The surface that the binder covered on small ribosomal subunit protein uS8 ran from the end of a helix, through a short loop, onto neighbouring strands. It offered an exposed isoleucine, accessible backbone and a glutamate set among lysines and arginines. The binder was an antibody Fv. All complexes described here were modelled, and the binding outcomes were predictions drawn from them, not measurements.

Target sequence: MDTVGNMLTSIVNAQRIGKERVVVPYSKFTYELAKMLQEEGLVAKCRVQANPKKSLIIKLVYENGEPIIKRVKRVSKLGSRKYVSRQELPFTGNKPGILIISTSHGLMNQNKARKQKLGGELIGEIWCNN

Starting binder: VH: QVQLVQSGAEVKKPGASVKVSCKASGYTFTDYFISWVRQAPGQGLEWMGVIASDGSTEYAQKLQGRVTMTTDTSTSTAYMELRSLRSDDTAVYYCARSERRIPDVWGQGTTVTVSS VL: DIQMTQSPSSLSASVGDRVTITCRASEDVDEDLSWYQQKPGKAPKLLIYAASKLHTGVPSRFSGSGSGTDFTLTISSLQPEDFATYYCQQYYSTVTFGQGTKLEIK

Predicted starting complex, target first:
Amino acid sequence: MDTVGNMLTSIVNAQRIGKERVVVPYSKFTYELAKMLQEEGLVAKCRVQANPKKSLIIKLVYENGEPIIKRVKRVSKLGSRKYVSRQELPFTGNKPGILIISTSHGLMNQNKARKQKLGGELIGEIWCNN
Amino acid sequence: QVQLVQSGAEVKKPGASVKVSCKASGYTFTDYFISWVRQAPGQGLEWMGVIASDGSTEYAQKLQGRVTMTTDTSTSTAYMELRSLRSDDTAVYYCARSERRIPDVWGQGTTVTVSS
Amino acid sequence: DIQMTQSPSSLSASVGDRVTITCRASEDVDEDLSWYQQKPGKAPKLLIYAASKLHTGVPSRFSGSGSGTDFTLTISSLQPEDFATYYCQQYYSTVTFGQGTKLEIK
């Protein structure tokens, strides 16, 4: 089961139809990802709902009535993990998207990982432009 | 002057289908969603669904399987088709331009009467 | 489904009165609530969105307040043209409307 891929897809699909929020299964990882996205301004507040099943409620963000997240791409998967070293991190000036990198210090984008001199698992990519 | 003009009244028998058109003007059609809302005689408003500018749809659970919403961007026209009509589908059917889920400009309504 | 219950179902009031209509959600809907006015034989008109934000062109005598489950629409000084039925709508989860409140002018 790819809960991260499902979460990213759920966010994109919900924004396409103009939902105010999306509900995804809670896990420590989905919560961490939601908080990272919130720090990036890509989602608004998130909260945990315990009943009937523990779930994560994520408030979605729109810019001028349009979805702020345009595309997502799952990169590292079960059976085909992708890792990047600090030297392999792409320069952000050449890429319009945000990389989701799982490091020893948590989830972060490529710029933060480069600044902290960390590599990690490349979880996915998010595109926010037209 | 944003305007939505709907097709004329229809009388149908149970089991038939109806397709209501909704022609938009005065704004960039693809910048907004279209909501469909109906109102049975003497009753309140009932949401039927919404269609996004990219053609994505969400329907009210009660109507899932019987309703299809489409758009033709070349003519700035939205369509709502309701199949397998029943007498309790008798209502005025509204289309509305929506900022996502908030209708802000409504069509004049289309009366659909379902009777044997 | 989130149910929206309006109160009262109907009321009569005089020109100049302050009128308050309430809308209660069966679940927390944050501020994702709008209000509509509908006159007989006409399509609804948007008054308030995001619980308290006045839609363009709506007279300032209309105001909205509330969050979570309890919301109010207030008309500070009732005018003859305010005779209508008023609906709340949540858009937190899918969409549902309240059953309506009919306002009659004495």
């Amino acid at each position: 089961m790819d809960t991260v891929g499902n979460m990213l897809t759920s966010i994109v699909n919900a924004q396409r139809i103009g939902k105010e929020r999306v509900v995804v299964p809670y896990s420590k990882f989905t919560y961490e990802l939601a908080k990272m996205l919130q720090e990036e301004g890509l989602v608004a507040k998130c909260r945990v709902q315990a009943n009937p099943k523990k779930s994560l409620i994520i408030k979605l963000v729109y810019e001028n009535g349009e979805p702020i997240i345009k595309r997502v791409k799952r990169v590292s998967k079960l059976g085909s993990r992708k890792y990047v070293s600090r030297q392999e991190l792409p320069f952000t000036g050449n890429k319009p998207g945000i990389l989701i990198i799982s490091t020893s210090h948590g989830l972060m984008n490529q710029n933060k990982a480069r600044k902290q001199k960390l590599g990690g698992e490349l979880i996915g990519e998010i595109w926010c432009n037209n | 002057q944003v305007q939505l003009v709907q097709s004329g009244a229809e009388v149908k028998k149970p089991g038939a289908s109806v397709k209501v058109s909704c022609k938009a003007s005065g704004y960039t059609f693809t910048d907004y969603f279209i909501s469909w809302v109906r109102q049975a005689p003497g009753q309140g408003l009932e949401w039927m669904g919404v269609i996004a500018s990219d053609g994505s749809t969400e329907y009210a659970q009660k109507l899932q399987g019987r309703v299809t919403m489409t758009t033709d961007t070349s003519t700035s026209t939205a369509y709502m088709e309701l199949r397998s009509l029943r007498s309790d589908d008798t209502a005025v059917y509204y289309c509305a331009r929506s900022e996502r889920r908030i209708p802000d400009v409504w069509g004049q309504g289309t009366t659909v009467t379902v009777s044997s | 489904d989130i149910q929206m219950t309006q109160s009262p179902s109907s009321l009569s009031a005089s020109v100049g009165d302050r009128v308050t209509i309430t809308c209660r959600a069966s679940e927390d809907v944050d501020e994702d609530l709008s209000w509509y006015q509908q006159k007989p034989g006409k399509a609804p008109k948007l008054l308030i969105y995001a619980a308290s934000k006045l839609h363009t062109g709506v007279p300032s005598r209309f105001s909205g307040s509330g969050s979570g489950t309890d919301f109010t629409l207030t008309i500070s000084s009732l005018q003859p043209e305010d005779f209508a039925t008023y609906y709340c709508q949540q858009y937190y989860s899918t969409v549902t409307f309240g059953q309506g409140t009919k306002l009659e002018i004495k």

Binder residues carry HC or LC for the heavy or light chain, and residues without a prefix belong to the target. Numbering runs sequentially along each chain rather than following an antibody scheme.

At the start, HC F33, HC V50 and HC E58 gathered around the target's I17, while CDR-H3 reached the loop from G18 to E20. The light chain lay over E20, R21 and nearby basic residues. Each round was compared with the reference, the best design so far, and its replacements were kept only if they improved on it.

In round 1, with HC D54E + HC E58L, the binder likely ranked far below the reference. In CDR-H2, HC D54 had formed a salt bridge with R16, and HC E58 had rested against I17. The pair lengthened one acid and removed the other, but the variant could not be placed reliably, so its contacts offered no explanation.

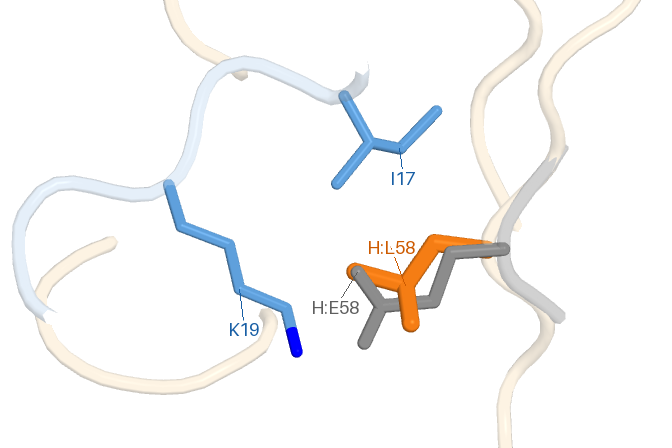
HC E58L is overlaid on the earlier pose, with the old side chain gray, the new one orange and target I17 and K19 blue. These views use one predicted model apiece and draw its polar contacts as dashes; the text goes by what most predictions agree on, which may be fewer bonds.

Round 2 brought HC V50Y + HC D54R, and the predicted hold on the target was far looser. No dependable binding arrangement emerged. Tyrosine may have crowded I17 where the compact valine had fitted, and arginine may have repelled R16 where aspartate had attracted it.

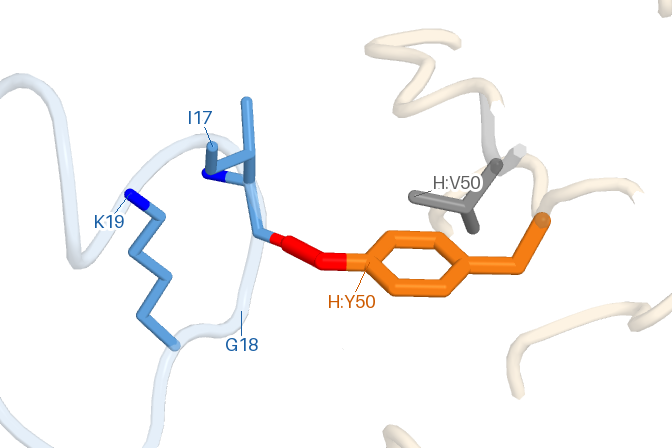
HC V50Y is shown with target I17, G18 and K19.

Due to HC R101D + LC S93D in round 3, the modelled interaction was severely undermined. HC R101 had hydrogen-bonded to the backbone of I17 and G18 and lain against K19, whereas LC S93 had only grazed R21. The new contacts were uncertain, but aspartate is short and cannot donate hydrogen bonds to backbone carbonyls, a plausible cost at HC 101.

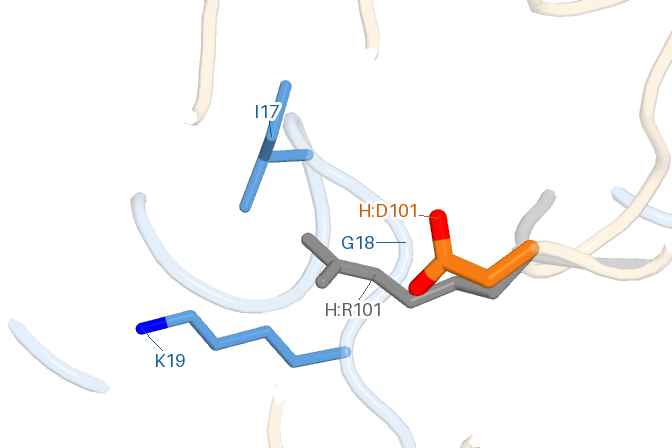
HC R101D is overlaid on the earlier pose beside target I17, G18 and K19.

With HC T57V + LC D32H, the round 4 binder was expected to rank far below the reference. HC T57 had hardly reached I17. LC D32 had bridged to K59 while sitting against the like-charged E20. Removing that apparent repulsion brought no net benefit in this pair, and without a credible complex the cause stayed open.

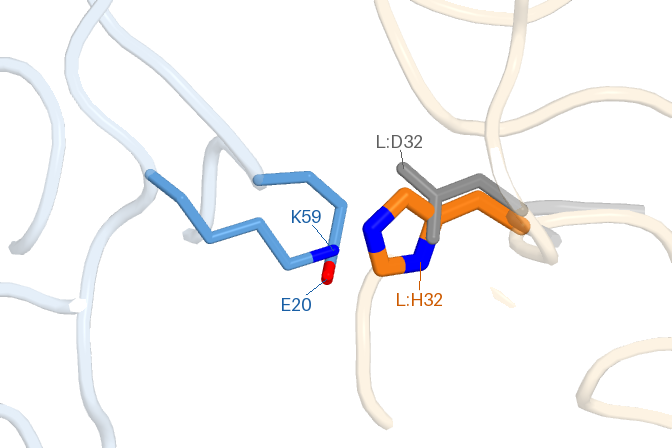
LC D32H is overlaid on the earlier pose beside target E20 and K59.

Round 5 introduced HC S56P + LC D30S, and the predicted hold was neither tighter nor looser. Proline leaned on R16, which serine had only brushed. LC 30 exchanged a salt bridge with K45 for a hydrogen bond to R21, and LC D32 lost its bridge to K59. Gains and losses seemed to cancel, and the reference stood.

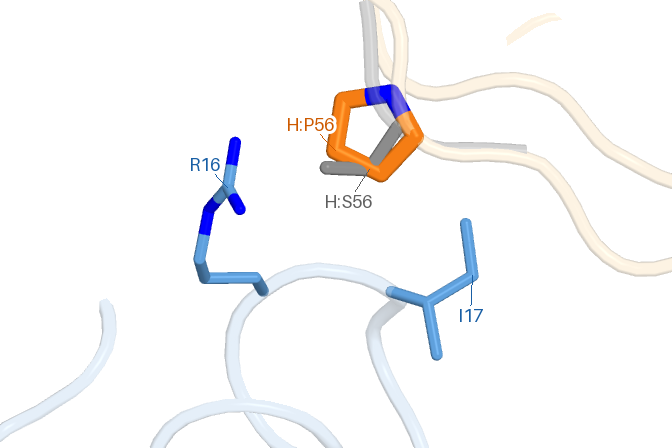
HC S56P is shown with target R16 and I17.

In round 6, HC R101E + LC S93Y undermined the computed interaction. HC E101 gave up the backbone bonds to I17 and G18 for one to E20 and a salt bridge with K19. LC Y93 spread over R21, V23 and I57 and made a backbone hydrogen bond to K19. Elsewhere, HC E58 engaged K19, LC E27 reached Q49 and LC D28 paired with R47, although LC D32 lost K59. The added contacts did not explain the decline; losing the bond to I17 may have mattered more.

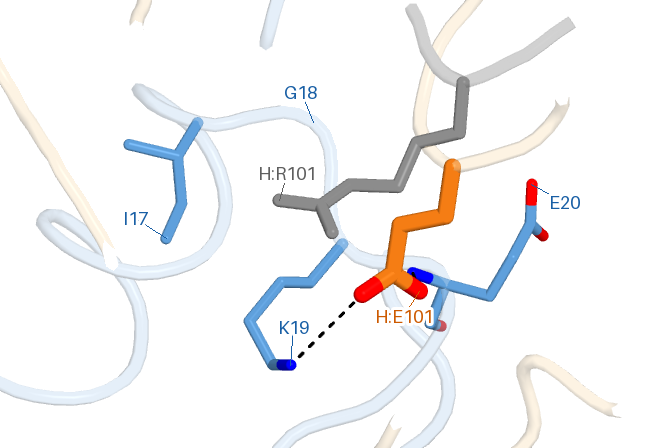
HC R101E is shown with target I17, G18, K19 and E20.

With HC E58S + LC Y91E in round 7, the binder likely fell far below the reference. The original side chains had lain against I17 and E20, respectively. The variant had no trustworthy placement, but a glutamate at LC 91 would presumably have been repelled by E20.

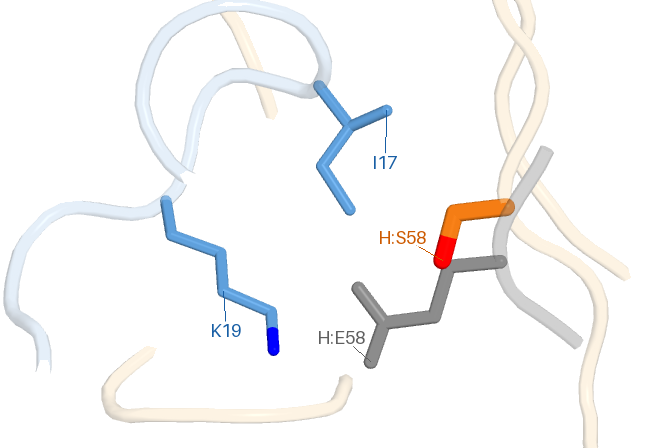
HC E58S is shown with target I17 and K19.

The change in round 8 was HC R100Y + LC Y91E, and the modelled hold was far looser. HC R100 had paired with E20 while touching G18 and Y62. The new geometry was unresolved, but the pair took away E20's positive partner and added an acid nearby. Since LC Y91E had also featured in round 7, the cost of HC R100Y itself was unknown.

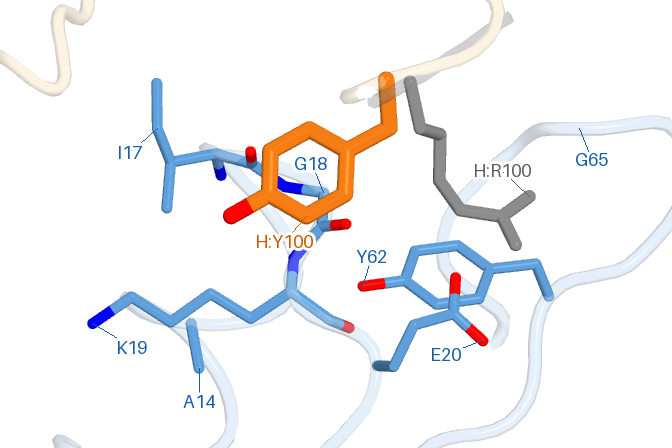
HC R100Y is overlaid on the earlier pose among target residues including G18, E20 and Y62.

Due to HC D31Y + HC D54L in round 9, the predicted interaction was weakened. HC 31 made no lasting contact before or after. Leucine at HC 54 lost the salt bridge with R16 and found no substitute. LC D30 settled against R21, and LC D32 parted from K59. The lost charge pairs were a possible cause.

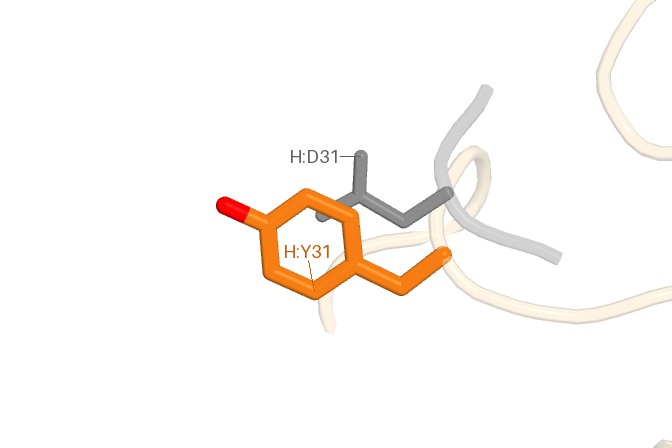
HC D31Y is shown with no target residue near enough to draw.

With HC R101Q + LC D30E, the round 10 binder likely ranked above the reference. Glutamine kept the backbone hydrogen bond to I17 and the contact with K19, though not the bond to G18, and removed a positive charge beside that lysine. The longer acid at LC 30 bridged to R21 and R47 instead of K45. HC E58 paired with K19 and LC D28 with R47, while LC D32 lost K59. A better charge match to this basic surface probably helped, though neither replacement was tested alone. Both were carried into the new reference.

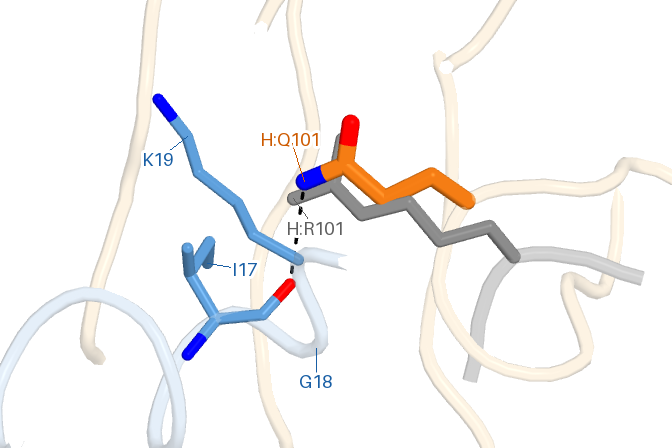
HC R101Q is shown with target I17, G18 and K19.

Round 11 tried HC F33A + HC V50S, and the computed hold was looser. Phenylalanine had covered I17 and G18, but alanine scarcely reached I17, and HC R100 slipped off G18. HC S50 and HC A52 closed in on I17, and HC D54 bridged to R16. These contacts apparently could not make up for the hydrophobic surface removed.

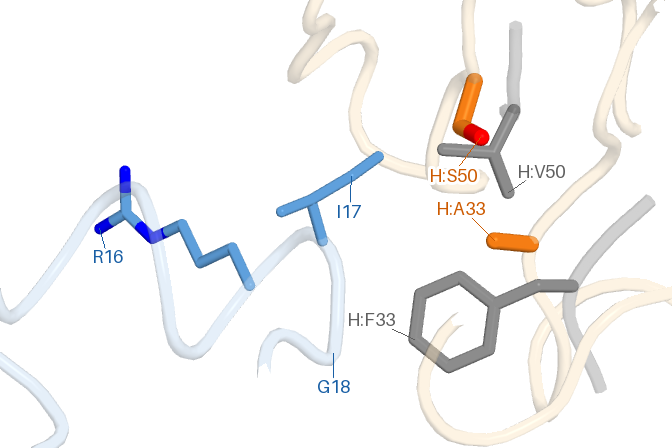
HC F33A + HC V50S is shown with target R16, I17 and G18.

In round 12, HC Q101M + LC D32G greatly undermined the predicted interaction. No reliable complex resulted. Methionine could not reproduce glutamine's side-chain hydrogen bond to the I17 backbone, and glycine removed the salt bridge that LC D32 now made with R21. Either loss could have been responsible.

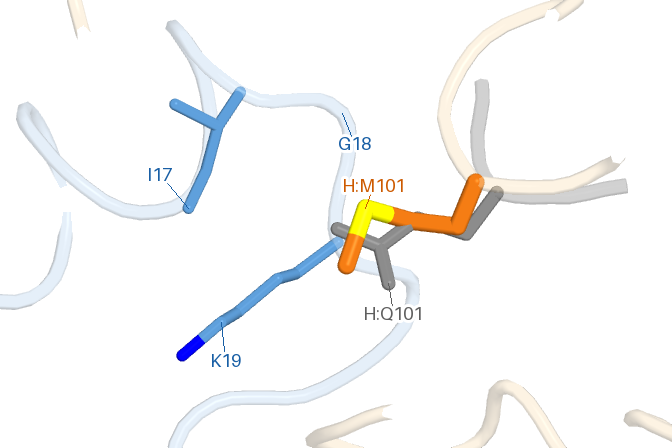
HC Q101M is shown with target I17, G18 and K19.

With HC Q101Y + LC E30W in round 13, the binder likely ranked far below the reference. Large rings displaced the amide that had bonded to I17 and the acid that had paired with R21 and R47. Their contacts could not be established, but bulk was perhaps a poor substitute for those polar partnerships.

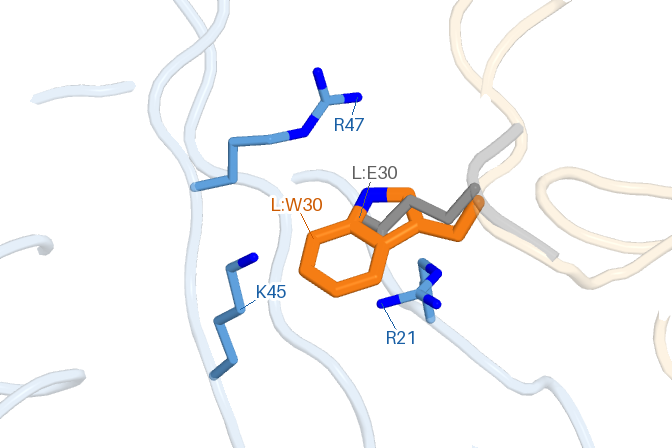
LC E30W is overlaid on the earlier pose beside target R21, K45 and R47.

Round 14 made the replacements HC F33D + HC R100V, and the expected hold was far looser. The binder's position was left in doubt. Aspartate would have put a charge against the hydrophobic I17, while valine lacked both the charge to pair with E20 and arginine's reach toward Y62.

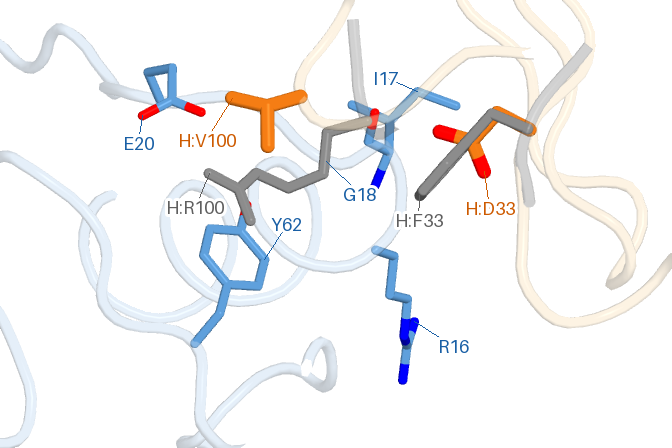
HC F33D + HC R100V is overlaid on the earlier pose beside target R16, I17, G18, E20 and Y62.

Due to HC F33L + HC E58G in round 15, the modelled interaction was reinforced. Leucine stayed against I17 but no longer covered G18. Glycine gave up the salt bridge with K19 and most of the contact with I17, while HC S56 came to rest on R16. Less bulk may have let the heavy chain seat more comfortably while keeping a hydrophobic partner for I17. The credit belonged to the pair, and both entered the reference.

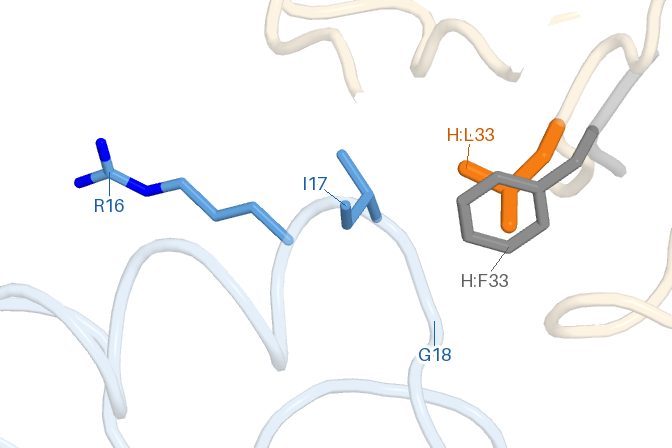
HC F33L is shown with target R16, I17 and G18.

With LC E27G + LC D28L, the round 16 binder likely ranked below the reference. The two acids had only skimmed Q49 and R47, respectively. Glycine lost its contact, while leucine lay along R47. Negative charge near this basic patch may have been worth more than the added packing, or glycine may have loosened the loop.

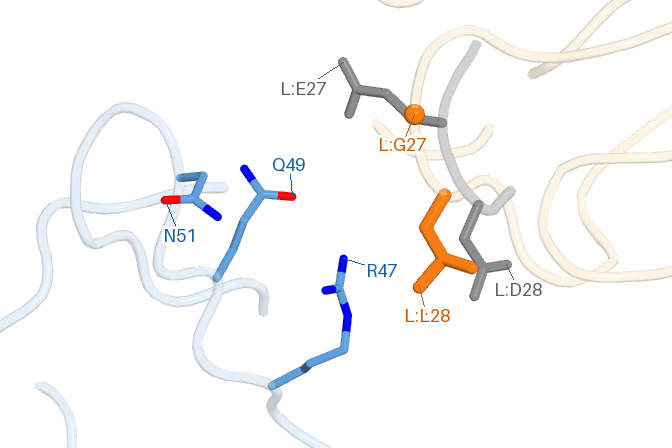
LC E27G + LC D28L is shown with target R47, Q49 and N51.

Round 17 brought HC G58M + LC D28F, and the predicted hold was far looser. Where the old residues had made only glancing contact, methionine pressed against I17 and K19, and phenylalanine against R47. However, HC S56 left R16 and HC Q101 left K19, suggesting that the extra bulk had shifted the binder. LC 28 had also lost its charge again.

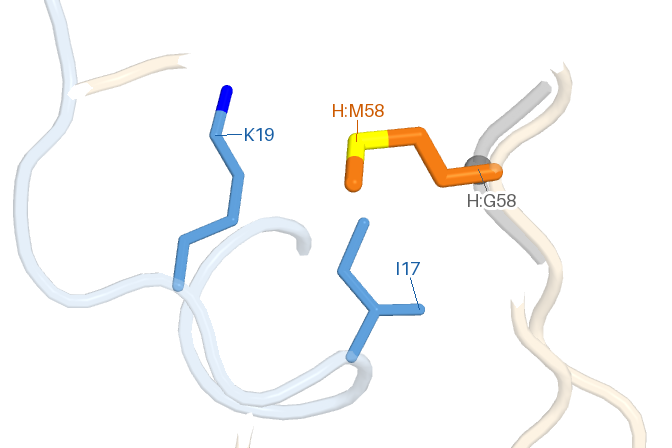
HC G58M is shown with target I17 and K19.

The best design overall came from round 15 and carried HC F33L + HC E58G + HC R101Q + LC D30E. It was predicted to bind far better than the start, although confidence in its modelled interface was only moderate.

Final binder: VH: QVQLVQSGAEVKKPGASVKVSCKASGYTFTDYLISWVRQAPGQGLEWMGVIASDGSTGYAQKLQGRVTMTTDTSTSTAYMELRSLRSDDTAVYYCARSERQIPDVWGQGTTVTVSS VL: DIQMTQSPSSLSASVGDRVTITCRASEDVEEDLSWYQQKPGKAPKLLIYAASKLHTGVPSRFSGSGSGTDFTLTISSLQPEDFATYYCQQYYSTVTFGQGTKLEIK

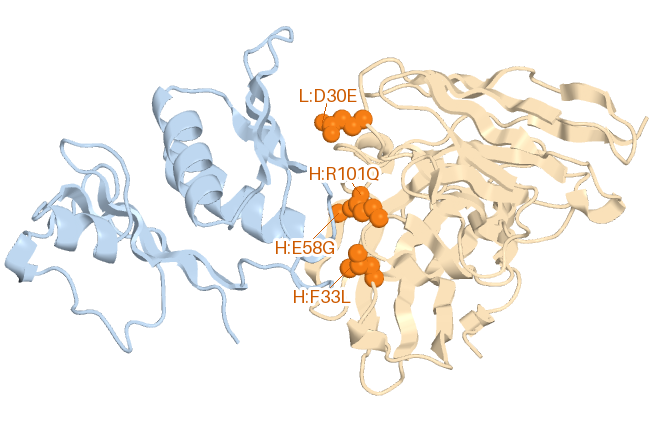
The whole final complex shows the target in pale blue, the binder in pale orange and the side chains that differ from the start as orange spheres.

The predictions favored a binder that held the stretch from R16 to R21. Around I17, that meant medium-sized hydrophobic side chains, leucine at HC 33 and valine at HC 50, together with glycine at HC 58 and a small HC 56 against R16. In CDR-H3, it meant arginine at HC 100 to pair with E20 and contact G18 and Y62, and a neutral hydrogen-bond donor at HC 101 for the I17 backbone. On the light chain, the favored design set the acids LC E30 and LC D32 against R21, with the aromatic LC Y91 on E20 and LC Y92 reaching R21, R47 and I57.

Because replacements came in pairs, the cautions remained inferences. The predictions argued against stripping the hydrophobic cover from I17 or crowding it, giving up its backbone hydrogen bond, adding an acid at LC 91 beside E20, and exchanging the acids of CDR-L1 for hydrophobic bulk.